The target is a bacterial four helix bundle protein.

Target sequence: MKDHKELDVWKNSIDLVTEIYRLSASFPREEVYGLTGQMRRAAVSIPSNIAEGAARNTSKEFVQFLFIALGSAAELETQLIIAERLGFGDNHTETAHRVLAIKQMLNGLIRHYRTKGNANV

Starting binder sequence: QDEEEKDRFLLLILQLQEQFRQQLQKLLQEFAEAWEKDDGDEDDEEDDEEFDEIEDILWEAIDGYDQRPQAILIEYEWRRRQQADEEDQQ

Folding the sequences together gives this model.
Amino acid sequence: MKDHKELDVWKNSIDLVTEIYRLSASFPREEVYGLTGQMRRAAVSIPSNIAEGAARNTSKEFVQFLFIALGSAAELETQLIIAERLGFGDNHTETAHRVLAIKQMLNGLIRHYRTKGNANV
Amino acid sequence: QDEEEKDRFLLLILQLQEQFRQQLQKLLQEFAEAWEKDDGDEDDEEDDEEFDEIEDILWEAIDGYDQRPQAILIEYEWRRRQQADEEDQQ
């Protein structure tokens, strides 16, 4: 199975996790088990599912985990919008661009492994 | 009061996201079971058609994910704007 640490999407998702932890560290203490916890959970889920999918034996399994990662990225994108509108944290535009880039990479990987020319690699 | 309204909308959005996460997990479990049935056949074209159908269902679930929480945020901001307008009219 391929090493997920060589995937650009995995590397970028790890960077996103560190940014989410930094950004949410400034959130009000009341949010530790609310928005802060939810955002950190969603962020960590992205690289975790990419890694689990890459360890699987088939393209179909990899795509399944890529969809889970994509769902977590969509969740996180919404949570970033919520945080911005509530006035929590900073750097929202750059962080939103990071999430969008990861969603685009996940979409590209899904399409890549879906095609007959690459489905069995 | 404004903080309480924000907390209500945040909790509603987080609850909807948790429901979506559980729904996605169930769909992927069903997908995994379908994969085990189709394993081992070199006639991959049939697997591709079933795979495409399940993929479409997954894409629809993900595409709908952002719509509901964003609609709730839009309504929250609309209510806040209406309250500000009413205050200015008084």

All structures and outcomes here were computed, so every judgment of binding is a prediction untested by experiment.

## Candidate 1: F31Y/W59F/P69T

With F31Y/W59F/P69T, the binder was predicted to bind far more tightly than the starting design, which could not be placed confidently on the target. Tyr31, in the binder's first helix, hydrogen-bonded to the backbone of target Lys60 and rested on Gln64. In the second helix, Phe59 lay against target Phe67, Ile110, Arg111 and Arg114, while Thr69 only grazed the target. No swap could be credited alone, and all three were carried forward.

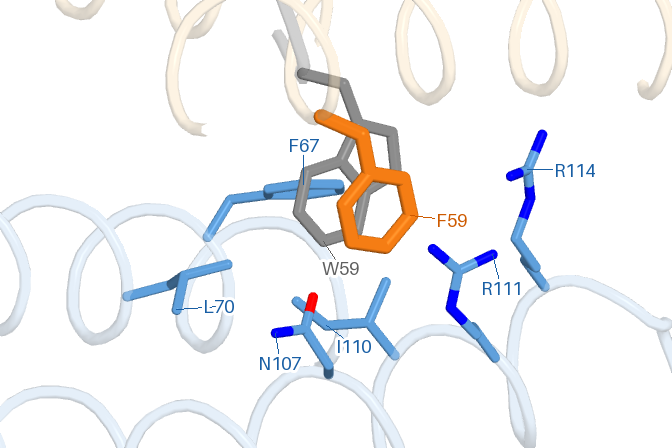
W59F near target Phe67, Ile110, Arg111 and Arg114, with the old side chain gray, the new one orange and target residues blue. Here and below, any dashes link polar atoms that lie close in one sampled model; the text counts only contacts that most of the models share.

## Candidate 2: L10I

L10I left predicted binding about the same and was not kept. In the first helix, Leu10 had touched target Ile82 and Leu86, whereas isoleucine reached only Leu86. This hydrophobic spot apparently accepted either shape.

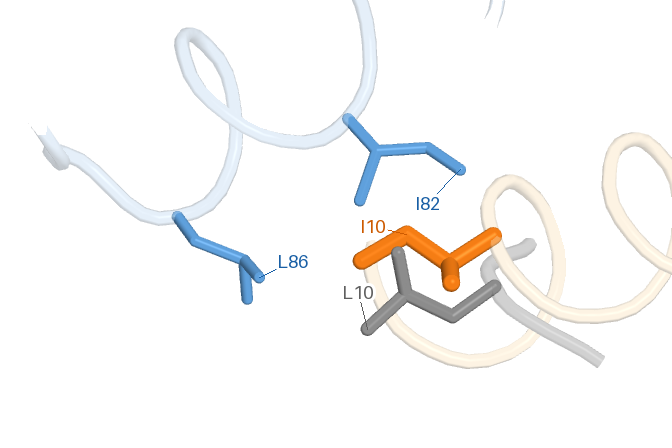
L10I beside target Ile82 and Leu86.

## Candidate 3: L24Y

L24Y gave a better predicted binder. Leu24, midway along the first helix, had touched only target Gly71. Tyrosine kept that contact, packed against Phe67 and hydrogen-bonded to its backbone. Glycine leaves a helix surface open, which probably made room for the ring and let its hydroxyl reach the main chain. This became the best design so far.

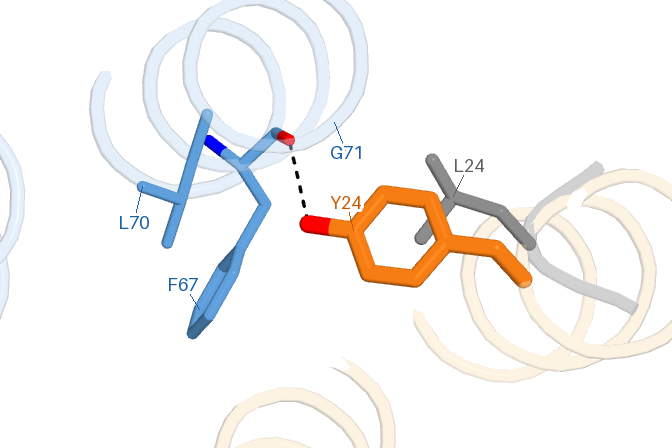
L24Y with target Phe67, Leu70 and Gly71.

## Candidate 4: F20D

The modelled interface deteriorated sharply with F20D, which was discarded. Phe20 had covered target Ala74 and Glu75 from the first helix, but aspartate made no lasting contact, and binder Phe9, Ile13 and Arg21 also lost theirs. Replacing a broad nonpolar ring with a small acid near Glu75 probably cost packing and added repulsion.

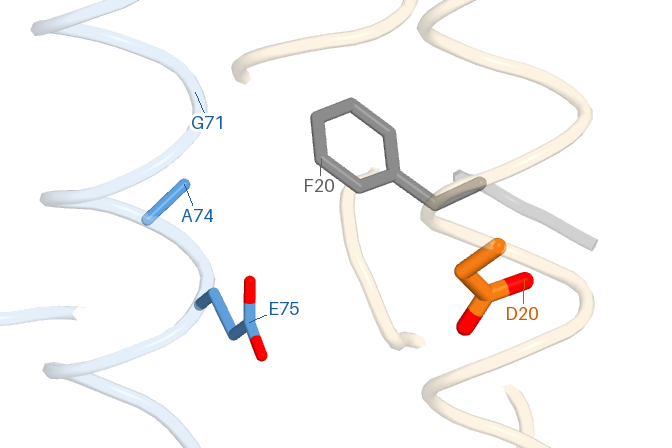
F20D near target Gly71, Ala74 and Glu75.

## Candidate 5: Y24I/D56Y/L73Q

Y24I/D56Y/L73Q was predicted to bind much more weakly and was dropped. Ile24 lost the tyrosine's hold on target Phe67 and Gly71. In the second helix, Tyr56 gave up the aspartate's salt bridge to target Arg114, while Gln73 still touched Ile81. Either loss could have contributed.

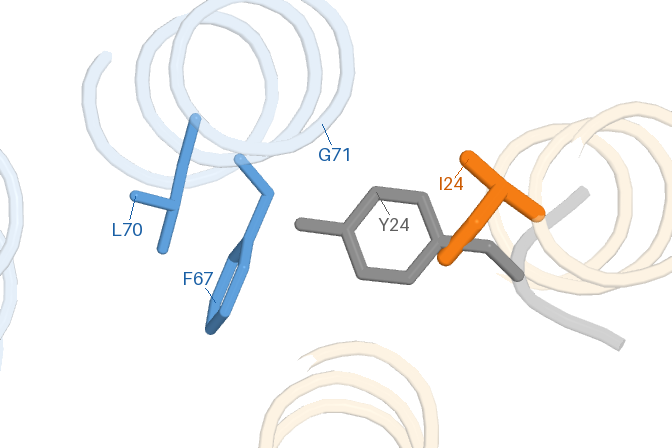
Y24I with target Phe67, Leu70 and Gly71.

## Candidate 6: E77Y

E77Y made a far poorer predicted binder and was rejected. Glu77, late in the second helix, had formed a salt bridge with target Arg85. With neutral, bulky tyrosine there, the binder could no longer be positioned reliably. The charge pair may have helped fix this end of the helix.

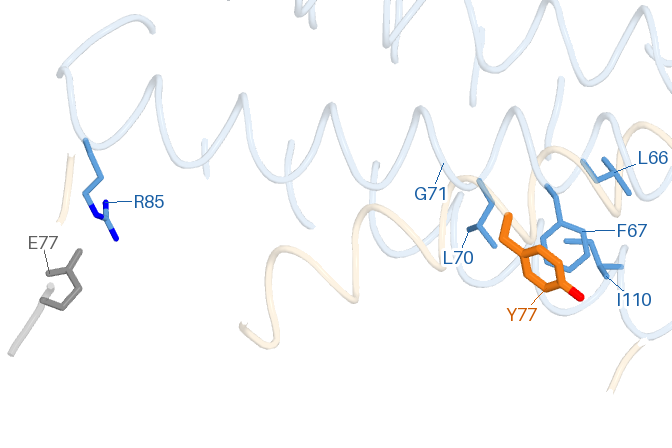
E77Y laid onto the earlier design's pose, with target residues including Arg85.

## Candidate 7: I62L

Predicted binding held steady with I62L, so the best design so far stood. Both side chains packed against target Leu70 from the second helix, suggesting that hydrophobic bulk mattered more than the position of the branch.

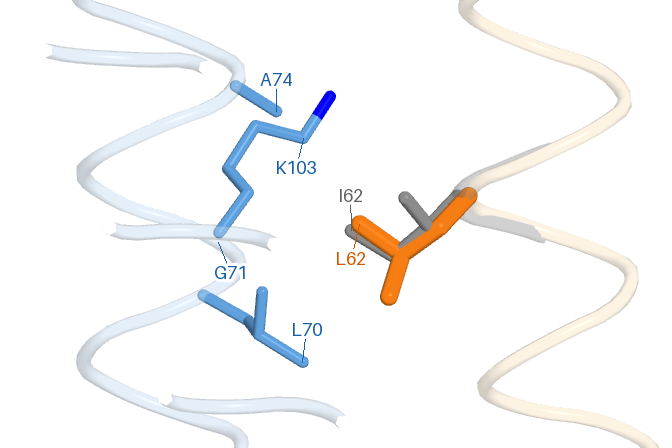
I62L near target Leu70, Gly71, Ala74 and Lys103.

## Candidate 8: D52Q

D52Q made little difference to the modelled interface and was not adopted. Asp52, early in the second helix, had made a salt bridge and a backbone hydrogen bond with target Arg114. Glutamine kept only the hydrogen bond. The charge may have been dispensable because binder Glu55 and Asp56 also paired with that arginine.

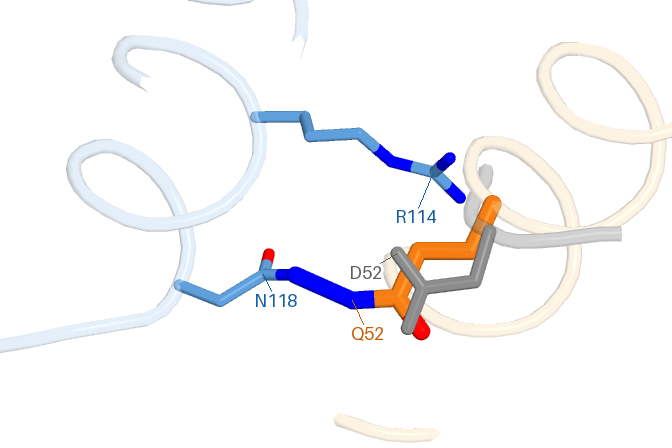
D52Q beside target Arg114 and Asn118.

## Candidate 9: L10F/E55P/F59Y

Predicted binding weakened greatly with L10F/E55P/F59Y, and none was retained. Phe10 made no regular contact. Pro55 lost the glutamate's salt bridge to target Arg114 and its packing on Val63. Tyr59 gained a hydrogen bond to target Asn107 but left Ile110 and Arg111. Proline disrupts helical hydrogen bonding, making it a plausible culprit, though its effect was not isolated.

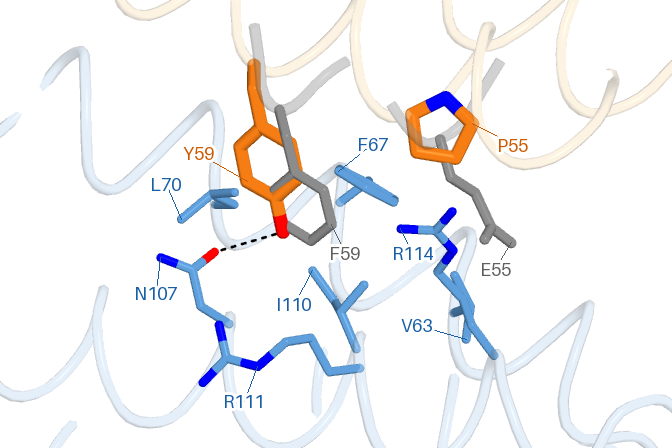
F59Y and E55P among target Val63, Phe67, Asn107, Ile110 and Arg114.

## Candidate 10: Y24F/L58F/E77R

Y24F/L58F/E77R was a much poorer predicted binder and was set aside. Phe24 still covered target Phe67 and Gly71 but lacked the hydroxyl for the backbone hydrogen bond. Phe58 touched target Phe67, as leucine had. Arg77 paired with target Glu84 instead of Arg85. The missing hydroxyl and the reversed charge were both reasonable suspects.

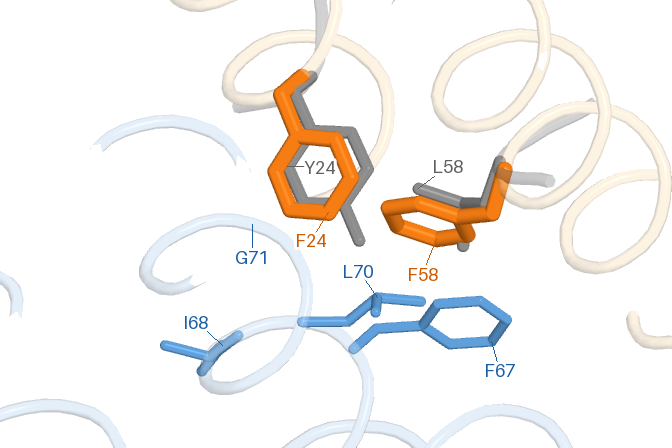
Y24F and L58F around target Phe67, Ile68, Leu70 and Gly71.

## Candidate 11: D43W/D48N/Y65D

With D43W/D48N/Y65D, the modelled interface deteriorated badly, and the swaps were abandoned. Trp43, in the binder's loop, made new contacts with target Ser59, Lys60, Arg114 and Gly117, while Asn48 lost an already faint contact. In the second helix, Tyr65 had packed on target Ala74 and hydrogen-bonded to Thr78, but aspartate merely brushed Thr78. That loss may have outweighed any gain at the loop, or the tryptophan may itself have disturbed the fit.

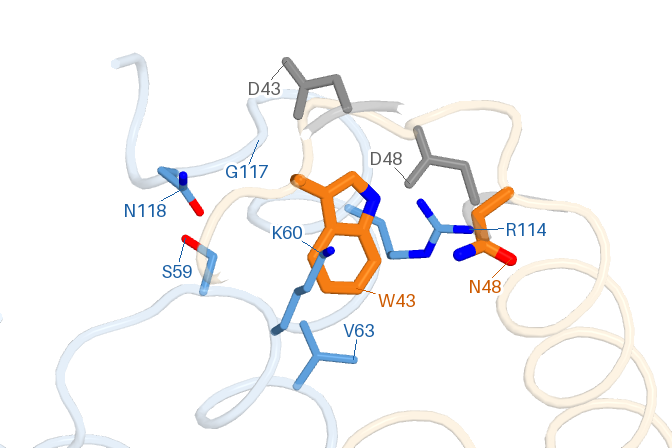
D43W and D48N near target Ser59, Lys60, Arg114 and Gly117, with the old binder laid onto the new pose.

## Candidate 12: D66E

D66E was predicted to bind about equally well and was not kept. Either acid at this second-helix position formed a salt bridge with target Lys103 while lying near the like charge of target Glu77. The longer side chain seemingly left that balance intact.

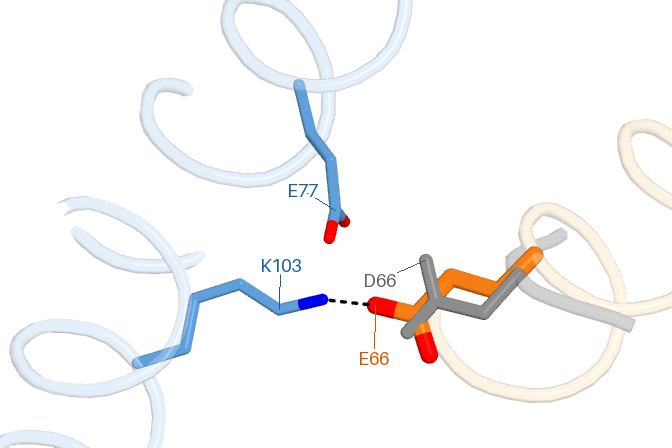
D66E with target Glu77 and Lys103.

## Candidate 13: Y31W/D48N/L58M

Y31W/D48N/L58M left the modelled interface essentially level, and the best design so far remained. Trp31 kept the packing on target Gln64 and added Lys60, Asn48 hydrogen-bonded to Lys60, and Met58 took over leucine's contact with Phe67. These similar side chains apparently did similar jobs, which also made D48N a less likely cause of candidate 11's decline.

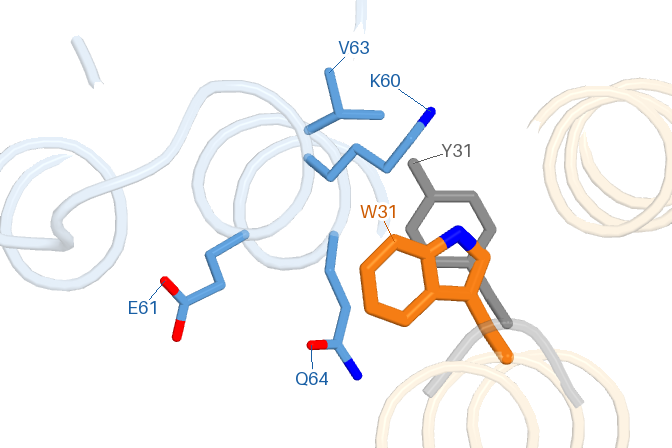
Y31W near target Lys60, Glu61, Val63 and Gln64.

## Candidate 14: F51M

Predicted binding barely moved with F51M, which was not carried forward. Early in the second helix, methionine packed against target Lys60 just as phenylalanine had. Lysine's hydrocarbon stem can accept either nonpolar partner, so a ring seemed unnecessary.

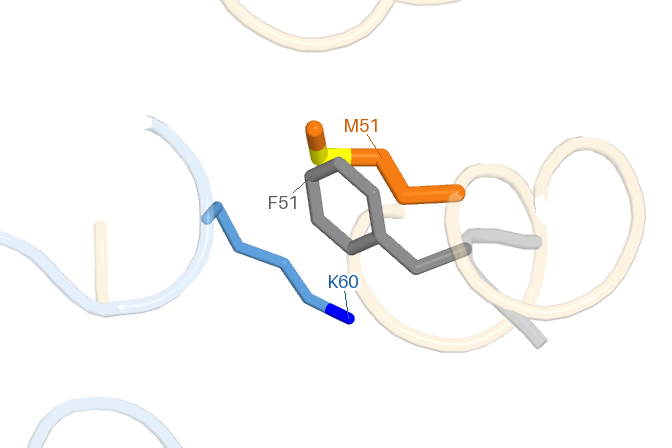
F51M beside target Lys60.

## Candidate 15: Y31S

Y31S was predicted to bind more weakly, so tyrosine stayed. Its ring had rested on target Gln64, which serine scarcely reached. Since tryptophan had been tolerated in candidate 13, the position appeared to need size, and a hydroxyl on a short side chain was no substitute.

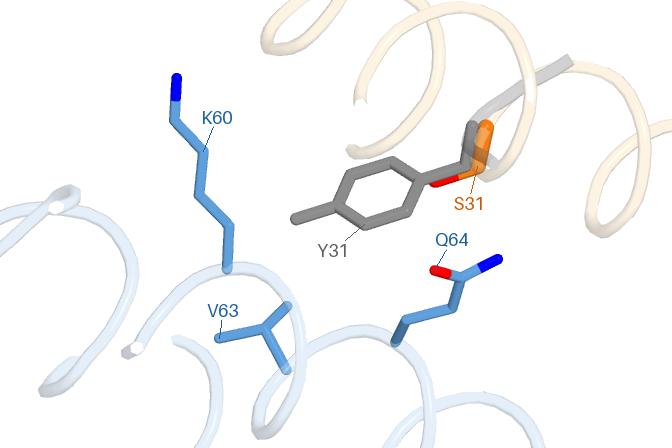
Y31S near target Lys60, Val63 and Gln64.

## Candidate 16: L28F/F51V/L73Y

L28F/F51V/L73Y produced a poorer predicted binder and was dropped. In the first helix, Phe28 kept leucine's contacts with target Phe67 and Ile68 and added Gln64, while Tyr73 still met Ile81. Val51 lost contact with target Lys60, and binder Asp52 lost its salt bridge to Arg114. Valine may have been too short where methionine had sufficed, though the larger rings could also have contributed.

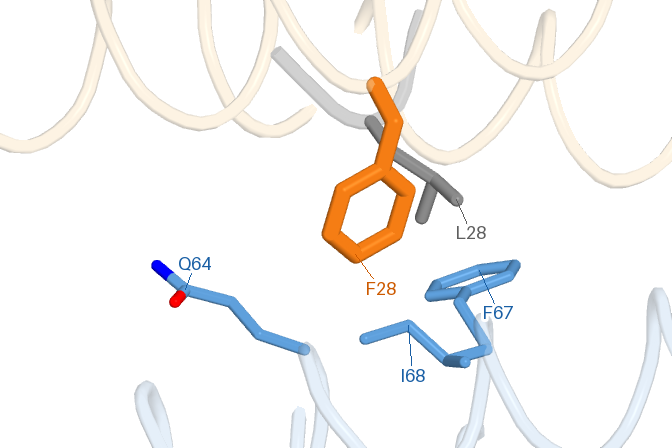
L28F with target Gln64, Phe67 and Ile68.

## Candidate 17: W35L

The modelled interface improved with W35L. Near the end of the first helix, Trp35 had packed on target Lys60 and Glu61. Leucine kept both and added Gln64. Binder Tyr31 also regained its hydrogen bond to the Lys60 backbone, and Asp48 formed a salt bridge with that lysine. The smaller side chain may have let this corner settle more snugly. This became the best design so far.

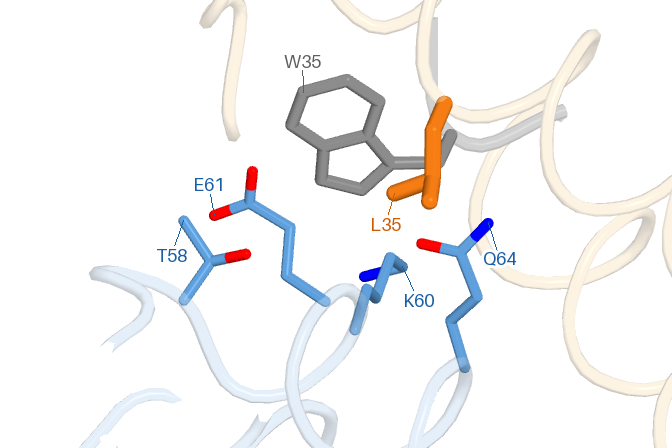
W35L among target Thr58, Lys60, Glu61 and Gln64.

## Candidate 18: A32Q/I57Q/L73V

A32Q/I57Q/L73V brought no clear change in predicted binding and was not adopted. Gln32 hydrogen-bonded to target Gln64, which alanine had hardly touched, and position 57 stayed out of contact. Val73 only skimmed target Ile81 and Arg85, where leucine had packed on Ile81. Small gains and losses may have cancelled.

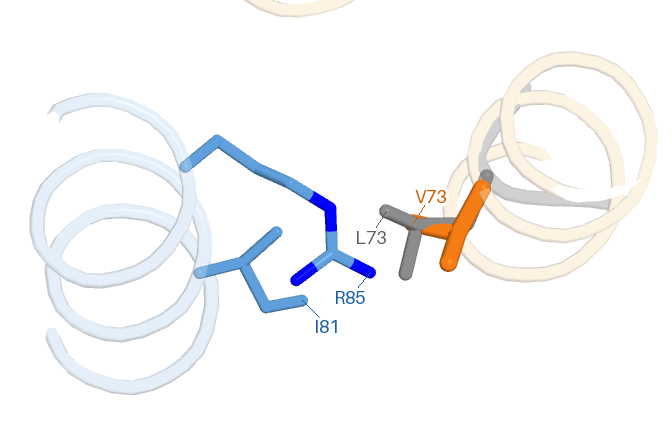
L73V beside target Ile81 and Arg85.

## What the predictions favor

The best design overall was candidate 17, carrying L24Y/F31Y/W35L/W59F/P69T. It had a confidently modelled interface and was a far better predicted binder than the start.

Final sequence: QDEEEKDRFLLLILQLQEQFRQQYQKLLQEYAEALEKDDGDEDDEEDDEEFDEIEDILFEAIDGYDQRTQAILIEYEWRRRQQADEEDQQ

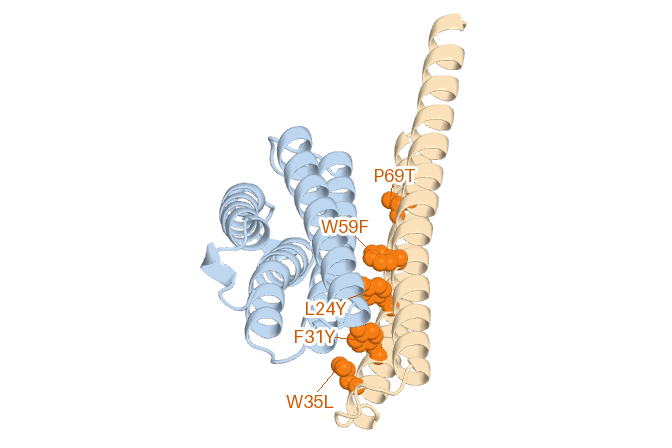
The whole final complex, with the target pale blue, the binder pale orange and side chains that differ from the start as orange spheres.

The predictions favor two helices that cover the target's nonpolar surface from Phe67 to Ala74. The clearest evidence supports binder Tyr24, for ring packing and a backbone hydrogen bond at target Phe67, and Phe20, over Ala74 and Glu75. Binder Leu28, Leu58, Phe59, Ile62 and Tyr65 complete this core, though their individual contributions are less certain.

Around target Lys60 and Gln64, the models prefer a large aromatic at binder position 31, leucine over tryptophan at 35, and phenylalanine or methionine at 51. Binder acids suit the target's basic rim, above all Glu77 opposite Arg85, along with an acid at 66 for Lys103 and Glu55 and Asp56 for Arg114.

The predictions argue against aspartate at binder position 20, serine at 31 and tyrosine at 77. Combined swaps suggest, less firmly, avoiding proline at 55, aspartate at 65, arginine at 77 and loss of the tyrosine at 24.